# Fitting a nanobody to a helical surface of ribonuclease VapC

A single phenylalanine provides the only aromatic ring in this binding site on ribonuclease VapC from Alphaproteobacteria. It belongs to a largely helical surface where leucines mix with acidic and basic side chains, so a binder must accommodate both nonpolar and charged groups.

The target sequence is: MPICVIDTSAVFADLNEETGAEEARRWLRDAAISAVNLQEIVSKAVDKGVPAEGISELIAALRLDVRPLDHNLALTAGLMRDATKRVGLSHGDRACLALAKKLDLPAVTADRAWAEIAEAIGVEVVLIR

The starting nanobody (VHH) is: QVQLVESGGGVVQPGRSLRLSCAASGFTSASIKMGWYRQAPGKQRELVASIRIYSGKINYADSVKGRFTISRDNSKNTMYLQMNSLKPEDTAVYYCAKVVYNYSGREEYWGQGTQVTVSS

Modelled complex:
């Protein structure tokens, strides 16, 4: 059973050794992630010239519990639009939050804007920095 | 097999410049950080400059800020260190390093080092 749902910003905080990397690394040991956020990570690695074999290795080493964006999660994420649009959250951000809401787990992020909308959408948000 | 090879070291007078190169080959794992480190005789190895690959963020040691510039050429798989206004205190063996993320987690790879000597 995962203990959190982790977003892309927290994964990259770990990978880039940014402020909060140690905190992110601790959460990563037992994290679920939306497949939308996985796609984001893979796309960024492609942009950095990582060959497919290296991308597969990276994703496997993260050992994340990857969850699909199914019909109901897509509806849940879309319905968050009104509460989240003013802070500029992406489709991937809402997919992460919807998954966290479904699993009744905290959403772990480096994006401070999530704290502003956490109560409105009923998701506990943990900031790694 | 993976390899990092430094070049461009030498002996120069104070105030002059050198450009170091680090050629990487054989790497398939995702690079997450690259950098230059140096070790003067009797001292601990210290960071000179680094690039976080994903974000592009660059860090410099305070002692080299404004004088040294790190850069990359992704098409050549090569990292550079432009060293201007060299001082005797910059005398050291300079190493390039790369951190990758593989099945074992983070691994560091180091080059053999290139000597930089700044003296009258």
């Amino acid at each position: 059973m995962p203990i959190c749902v982790i977003d892309t910003s927290a994964v990259f905080a770990d990978l880039n050794e940014e402020t909060g990397a140690e905190e992110a690394r601790r959460w990563l040991r037992d994290a679920a992630i939306s497949a939308v956020n996985l796609q984001e990570i893979v796309s960024k690695a492609v942009d950095k010239g990582v060959p497919a074999e290296g991308i597969s290795e990276l994703i496997a080493a993260l050992r994340l519990d990857v969850r699909p964006l199914d019909h109901n999660l897509a509806l849940t994420a879309g319905l968050m639009r009104d509460a989240t649009k003013r802070v500029g959250l992406s489709h991937g951000d809402r997919a992460c939050l919807a998954l966290a809401k479904k699993l009744d787990l905290p959403a772990v992020t480096a994006d401070r804007a999530w704290a502003e909308i956490a109560e409105a959408i009923g998701v506990e948000v943990v900031l790694i920095r | 097999q993976v390899q990092l090879v430094e070049s461009g070291g030498g002996v120069v007078q104070p105030g002059r410049s050198l450009r170091l190169s680090c050629a990487a080959s054989g790497f398939t794992s995702a690079s997450i950080k690259m950098g230059w480190y140096r070790q003067a005789p009797g001292k601990q190895r210290e960071l000179v400059a680094s690039i976080r690959i994903y974000s592009g963020k660059i860090n410099y040691a305070d002692s080299v800020k404004g004088r040294f510039t790190i850069s990359r050429d992704n098409s050549k798989n090569t990292m550079y260190l432009q060293m201007n206004s060299l001082k005797p205190e910059d005398t050291a063996v300079y190493y390039c390093a790369k951190v990758v993320y593989n099945y074992s987690g983070r691994e560091e790879y180091w080059g053999q080092g290139t000597q930089v000597t700044v003296s009258s």

Residues are numbered sequentially along each chain, not by an antibody scheme. All structures and effects on binding described here are computed predictions, not laboratory measurements. Each round applies mutations to the best design so far and is judged against it.

## CDR2 and the neighboring loops

The starting nanobody touches the target with all three binding loops, CDR1, CDR2 and CDR3.

Round 1 introduces Y54N/S55H, and predicted affinity decreases. In the starting CDR2, Tyr54 rests against target Phe12 and Lys44 and makes a backbone hydrogen bond to target Asn16, while Ser55 only grazes the surface. The variant cannot be placed reliably, so its contacts are unknown. Replacing a broad ring with a small amide plausibly costs packing, although the histidine may contribute too.

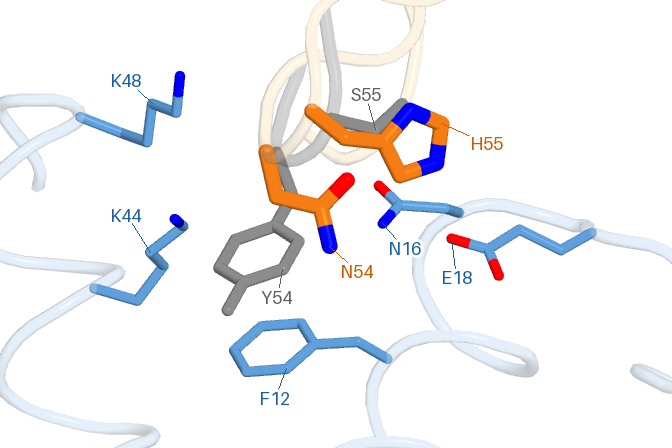
Y54N/S55H overlaid on the earlier pose, with old side chains in gray, new ones in orange and target residues, including Phe12, Asn16 and Lys44, in blue. Only one of the repeated predictions is pictured each time, with dashes for its possible hydrogen bonds; the description keeps to bonds found in a majority of the models.

In round 2, S55F/Y101F scores below the starting design. Tyr101 of CDR3 lies against a nonpolar patch formed by target Leu15, Leu58, Ala61 and Leu62. Phenylalanine keeps the ring and should suit such neighbors. Either the missing hydroxyl or the added bulk at binder position 55 could be responsible, and no dependable complex emerges to separate them.

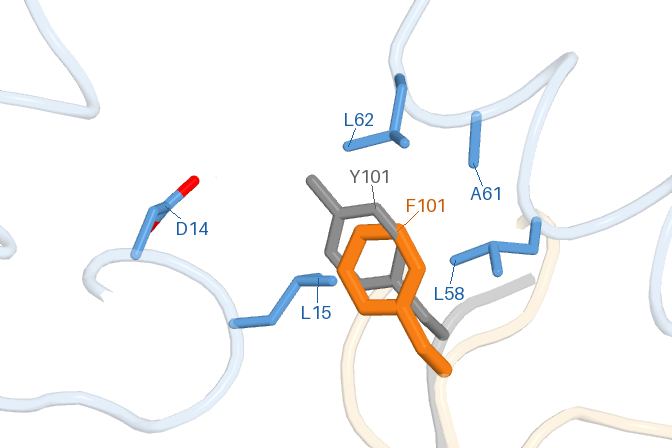
Y101F beside target Asp14, Leu15, Leu58 and Leu62.

Round 3 tests I53A/Y101N, and computed binding goes down. Binder Ile53 originally leans on target Lys48 and hydrogen-bonds to it through the backbone. Both mutations remove nonpolar surface from contacting residues, a reasonable explanation, though the variant's position is uncertain.

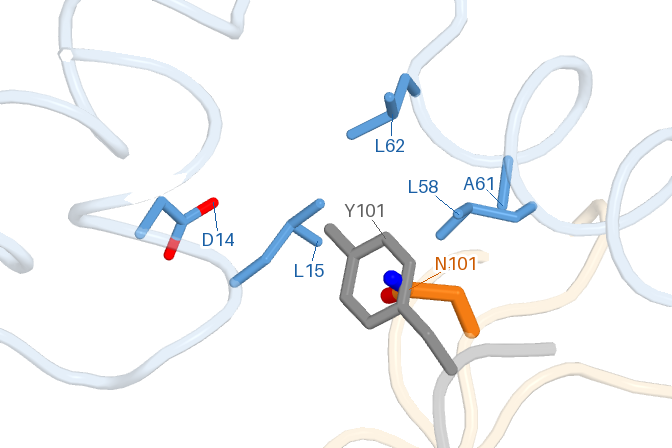
Y101N with target Leu15, Leu58, Ala61 and Leu62.

With I53E/Y103N in round 4, predicted affinity is lower. Tyr103 of CDR3 starts out against target Glu57 and Ala60, with a backbone hydrogen bond to the glutamate. Asparagine offers less surface there. A glutamate at binder position 53 could in principle pair with target Lys48, but no trustworthy structure supports that idea.

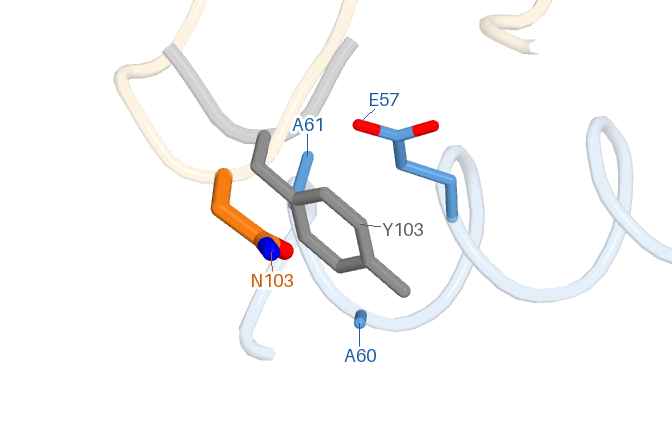
Y103N near target Glu57, Ala60 and Ala61.

Round 5 combines S29Y/I53E, and predicted affinity decreases. Ser29 of CDR1 hydrogen-bonds to target Glu57, and tyrosine would carry its hydroxyl much farther from the backbone. The binding geometry is unresolved, and because I53E appears here as in round 4, the tyrosine cannot be blamed alone.

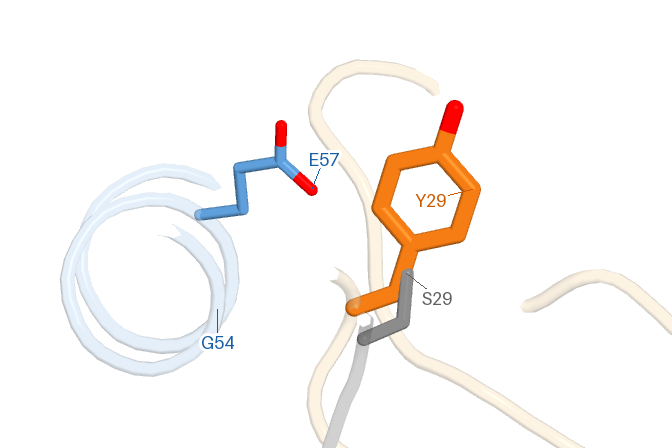
S29Y next to target Gly54 and Glu57.

The round 6 variant, I32R/Y54D, scores below the start. Binder Ile32 only brushes target Leu15 and Asn16, whereas binder Tyr54 meets target Phe12. Both become charged, and charges are costly to strip of water near nonpolar groups. That may explain the result, but the variant has no reliable placement to inspect.

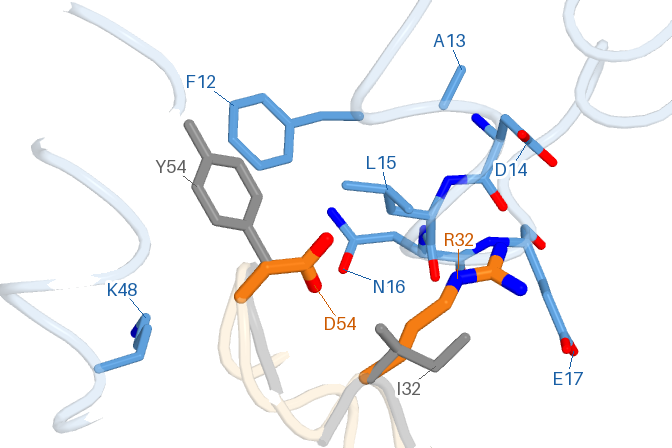
I32R/Y54D overlaid on the earlier pose, near target Phe12, Leu15 and Asn16.

Round 7 tries S29Y/Y54H, and computed binding goes down. Histidine keeps a ring at the position facing target Phe12, but a smaller and more polar one, and the serine that bonds to target Glu57 is replaced as well. The new contacts cannot be assigned with confidence.

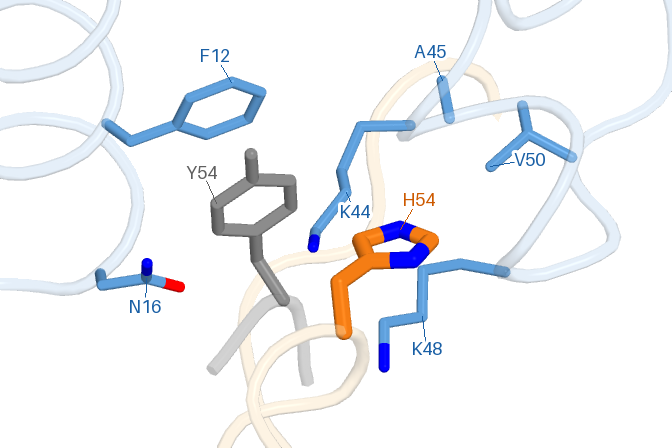
Y54H on the earlier pose, with target Phe12, Asn16 and Lys44.

For I53Y/N102G in round 8, predicted affinity is lower. Glycine removes the side chain with which binder Asn102 touches target Glu57 and may loosen CDR3, while tyrosine needs more room than isoleucine beside target Lys48. Without a well-defined complex, both remain possible causes.

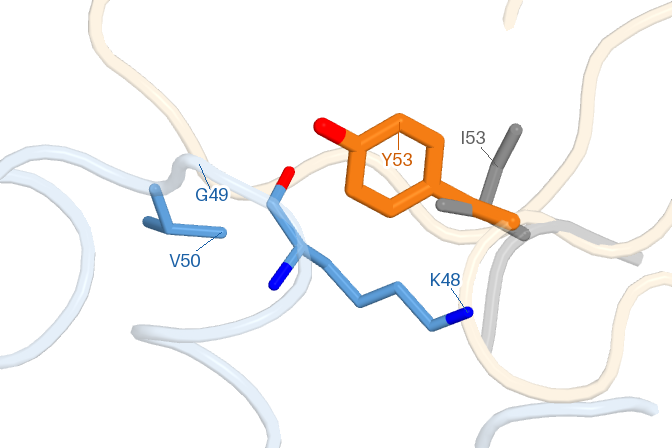
I53Y on the earlier pose, beside target Lys48, Gly49 and Val50.

## Contacts with the target's acidic residues

Round 9 makes S55T/Y103H, which scores below the starting design. Threonine adds a branch at a position with little contact, and histidine shrinks the ring lying against target Glu57 and Ala60. These fairly mild substitutions leave the binding mode uncertain, and the original contacts offer no firm explanation.

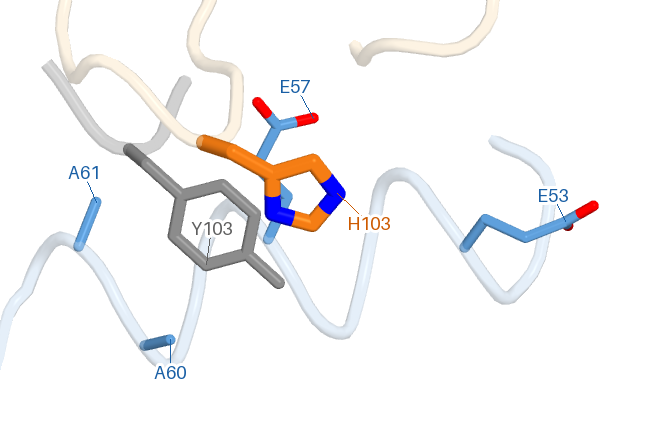
Y103H on the earlier pose, near target Glu57, Ala60 and Ala61.

In round 10, S29G/R106Y decreases predicted affinity. Arg106 of CDR3 forms salt bridges with target Asp14 and Glu17 and hydrogen-bonds to the backbone of that aspartate, although it also lies near the like charge of target Arg25. The variant has no dependable pose. Losing both salt bridges and the hydroxyl of binder Ser29 probably outweighs any relief from repulsion.

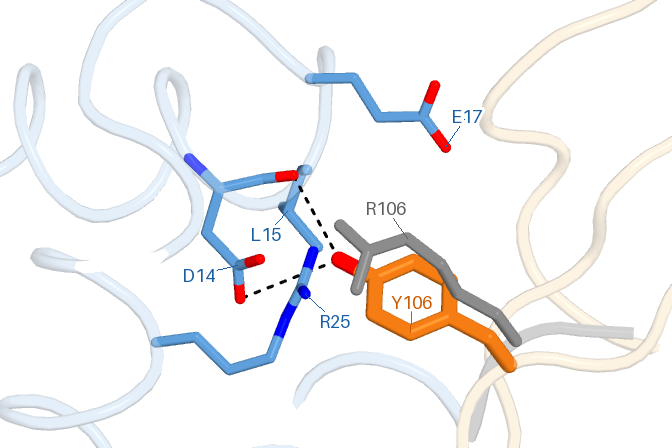
R106Y among target Asp14, Glu17 and Arg25.

Round 11 brings S29Q/A30V, and computed binding goes down. Ala30 of CDR1 sits against target Val50 and Leu58. Valine suits that chemistry, but enlarging two adjacent residues may crowd the loop. The modelled complex is too uncertain to confirm this.

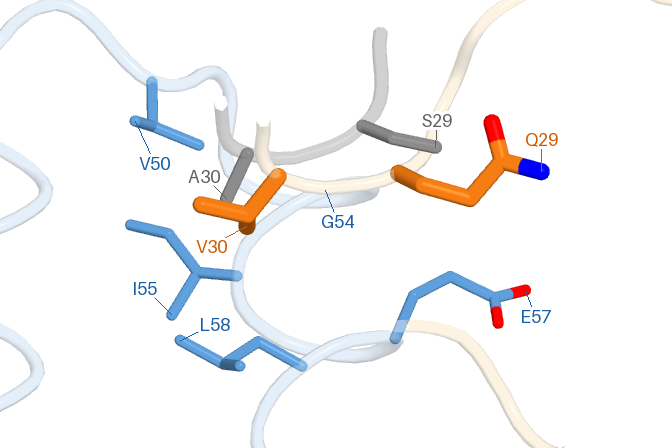
S29Q/A30V with target Val50, Glu57 and Leu58.

With S29V/K33N in round 12, predicted affinity is about unchanged. Binder Val29 hydrogen-bonds to target Glu57 through its backbone, while Asn33 scarcely reaches target Glu17, with which the lysine formed a salt bridge. Binder Ala30 loses target Val50 and binder Ile53 loses target Lys48, but Tyr54 gains contact with target Leu15, Val50 and Leu58. The gains and losses may cancel. The starting sequence remains the best design so far.

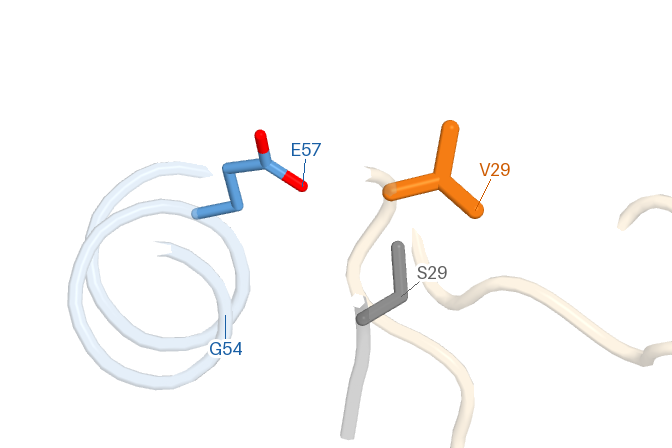
S29V beside target Gly54 and Glu57.

## The middle of CDR3

Round 13 introduces Y101R/Y103R, and predicted affinity increases greatly. Binder Arg101 retains contact with target Leu58 and Leu62 and adds a salt bridge to target Asp14. Arginine seems well matched to this boundary, since its hydrocarbon stem can lie on leucines while its tip reaches an acid. Binder Arg103 leaves the tyrosine's former site at target Glu57, hydrogen-bonds to the backbone of target Arg29 and lies against target Arg63 despite their shared charge.

The nanobody also shifts. Its Tyr54 gains target Leu15, Val50 and Leu58, while its Ala30 loses target Val50, its Lys33 loses the salt bridge to target Glu17 and its Arg52 loses a hydrogen bond to the backbone of target Asn16. The benefit belongs to the pair of mutations, and both are carried forward.

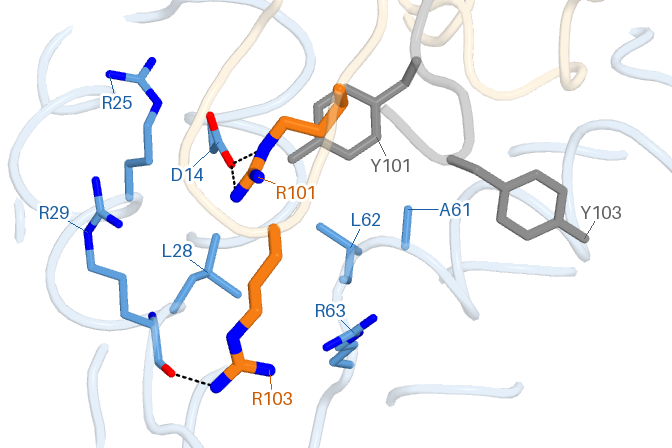
Y101R/Y103R with target Asp14, Arg29, Leu62 and Arg63.

Round 14 applies R52M/R103Y, and predicted affinity is higher. Binder Met52 gives up the arginine's salt bridge to target Glu17 and rests against target Asn16 and Glu17, while binder Lys33 regains its bridge to that glutamate. The restored Tyr103 keeps the hydrogen bond to the backbone of target Arg29, lies against target Arg29 and Arg63, and pairs backbone to backbone with target Ala61. A neutral ring plausibly suits two arginines better than a third positive charge does, though the methionine may share the credit. This becomes the best design so far.

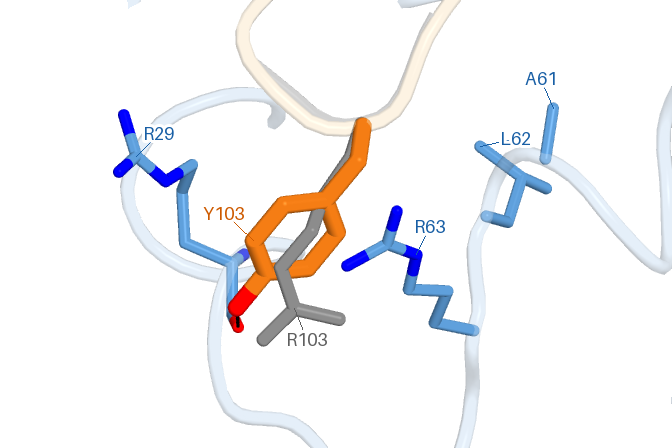
R103Y beside target Arg29, Ala61 and Arg63.

In round 15, R101Y/Y103R scores below that design. Binder Tyr101 touches target Leu15, Leu58 and Leu62 but offers target Asp14 a hydrogen bond in place of a salt bridge. Binder Arg103 loses the tyrosine's hydrogen bonds and packing and sits near the positive charge of target Arg63. The swap preserves the loop's composition, which suggests that where the charge sits matters. It is not kept.

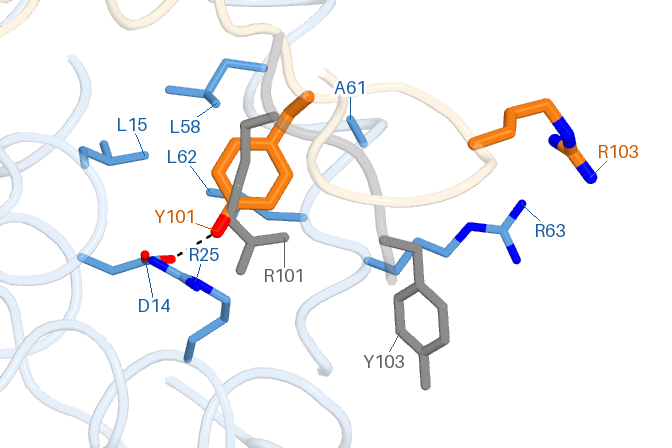
R101Y/Y103R with target Asp14, Leu15, Leu58 and Arg63.

## CDR2 and the flanking contacts

Round 16 tests Y54N/S55L, and computed binding goes down sharply. In the best design so far, Tyr54 nestles among target Phe12, Leu15, Ala45, Val50 and Leu58, and Ser55 makes backbone hydrogen bonds to target Asn16 and Lys48. Asparagine is probably too small and polar for that nonpolar cluster, and leucine may disturb the adjoining backbone. The variant cannot be placed reliably, and neither mutation is retained.

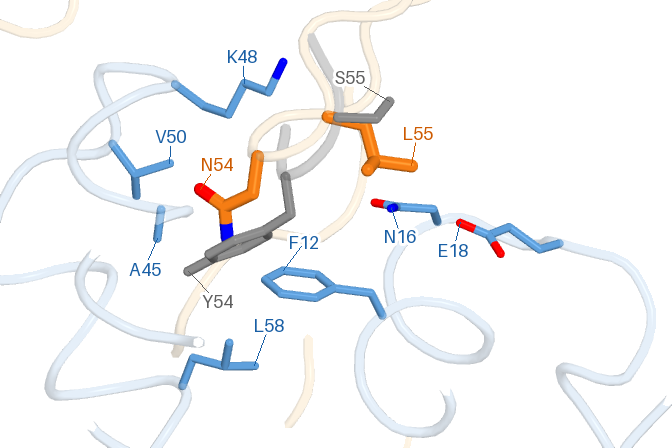
Y54N/S55L overlaid on the earlier pose, with target Phe12, Asn16, Val50 and Leu58.

With M52L/N102T in round 17, predicted affinity increases. Binder Leu52 touches target Glu17 but no longer Asn16, and binder Lys33 now lies against the same glutamate. Thr102 of CDR3, like the asparagine before it, only skims target Ala61. These small contact changes do not clearly explain the gain. Both mutations are carried forward.

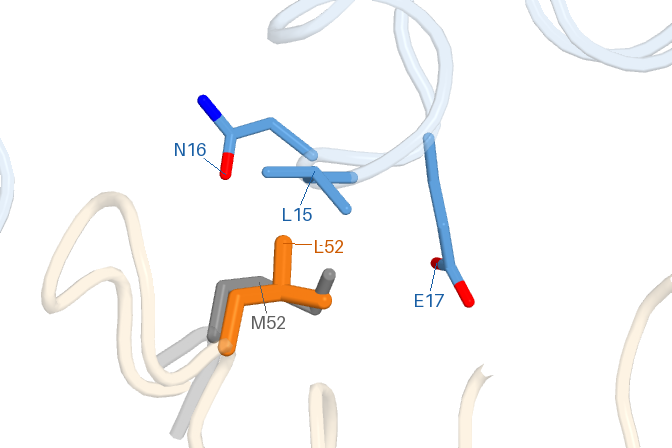
M52L near target Leu15, Asn16 and Glu17.

Round 18 makes A30R/Y103M, and predicted affinity is much lower. Binder Arg30 touches target Glu57, as the alanine does, without forming a salt bridge. Binder Met103 keeps contact with target Arg63 but loses the packing on target Arg29 and both hydrogen bonds to the target backbone. Elsewhere, binder Ile53 loses target Val50, and the charge of binder Arg101 comes close to that of target Arg25. Losing the tyrosine's contacts is a likely cause, though A30R may contribute. The variant is set aside.

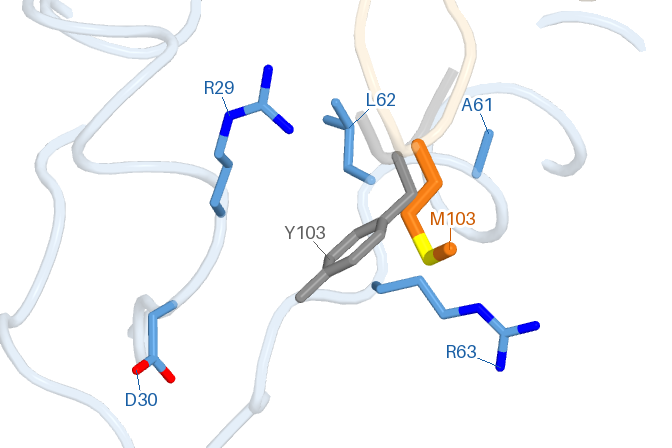
Y103M beside target Arg29, Ala61 and Arg63.

## The whole interface

The best design overall is the round 17 variant, which differs from the start by R52L/Y101R/N102T. Its predicted affinity is far higher than that of the start, and its interface is modelled with confidence.

Its sequence is: QVQLVESGGGVVQPGRSLRLSCAASGFTSASIKMGWYRQAPGKQRELVASILIYSGKINYADSVKGRFTISRDNSKNTMYLQMNSLKPEDTAVYYCAKVVRTYSGREEYWGQGTQVTVSS

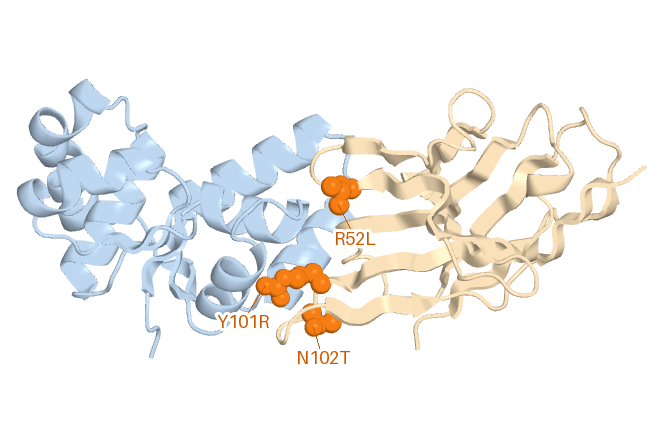
The final complex, with the target in pale blue, the binder in pale orange and side chains that differ from the start as orange spheres.

The predictions favor a binder with two aromatic anchors. Tyrosine at position 54 covers the nonpolar cluster around target Phe12, and tyrosine at 103 lies against target Arg29 and Arg63 while hydrogen-bonding to the target backbone. They also favor positive side chains opposite the target's acids: Arg101 at target Asp14, Lys33 at target Glu17, and Arg106 bridging both.

Around these, the preferred binder has leucine at 52, isoleucine at 53, threonine at 102 and small residues at 29, 30 and 55, with framework Asn74 reaching target Gly49 and Pro51. Because the mutations come in pairs, each single-position preference is an inference. On that basis, the predictions argue against smaller polar residues at binder position 54, bulky ones at 30 or 55, removing the arginine at 101 or 106, and moving the positive charge from 101 to 103, where it faces target Arg63.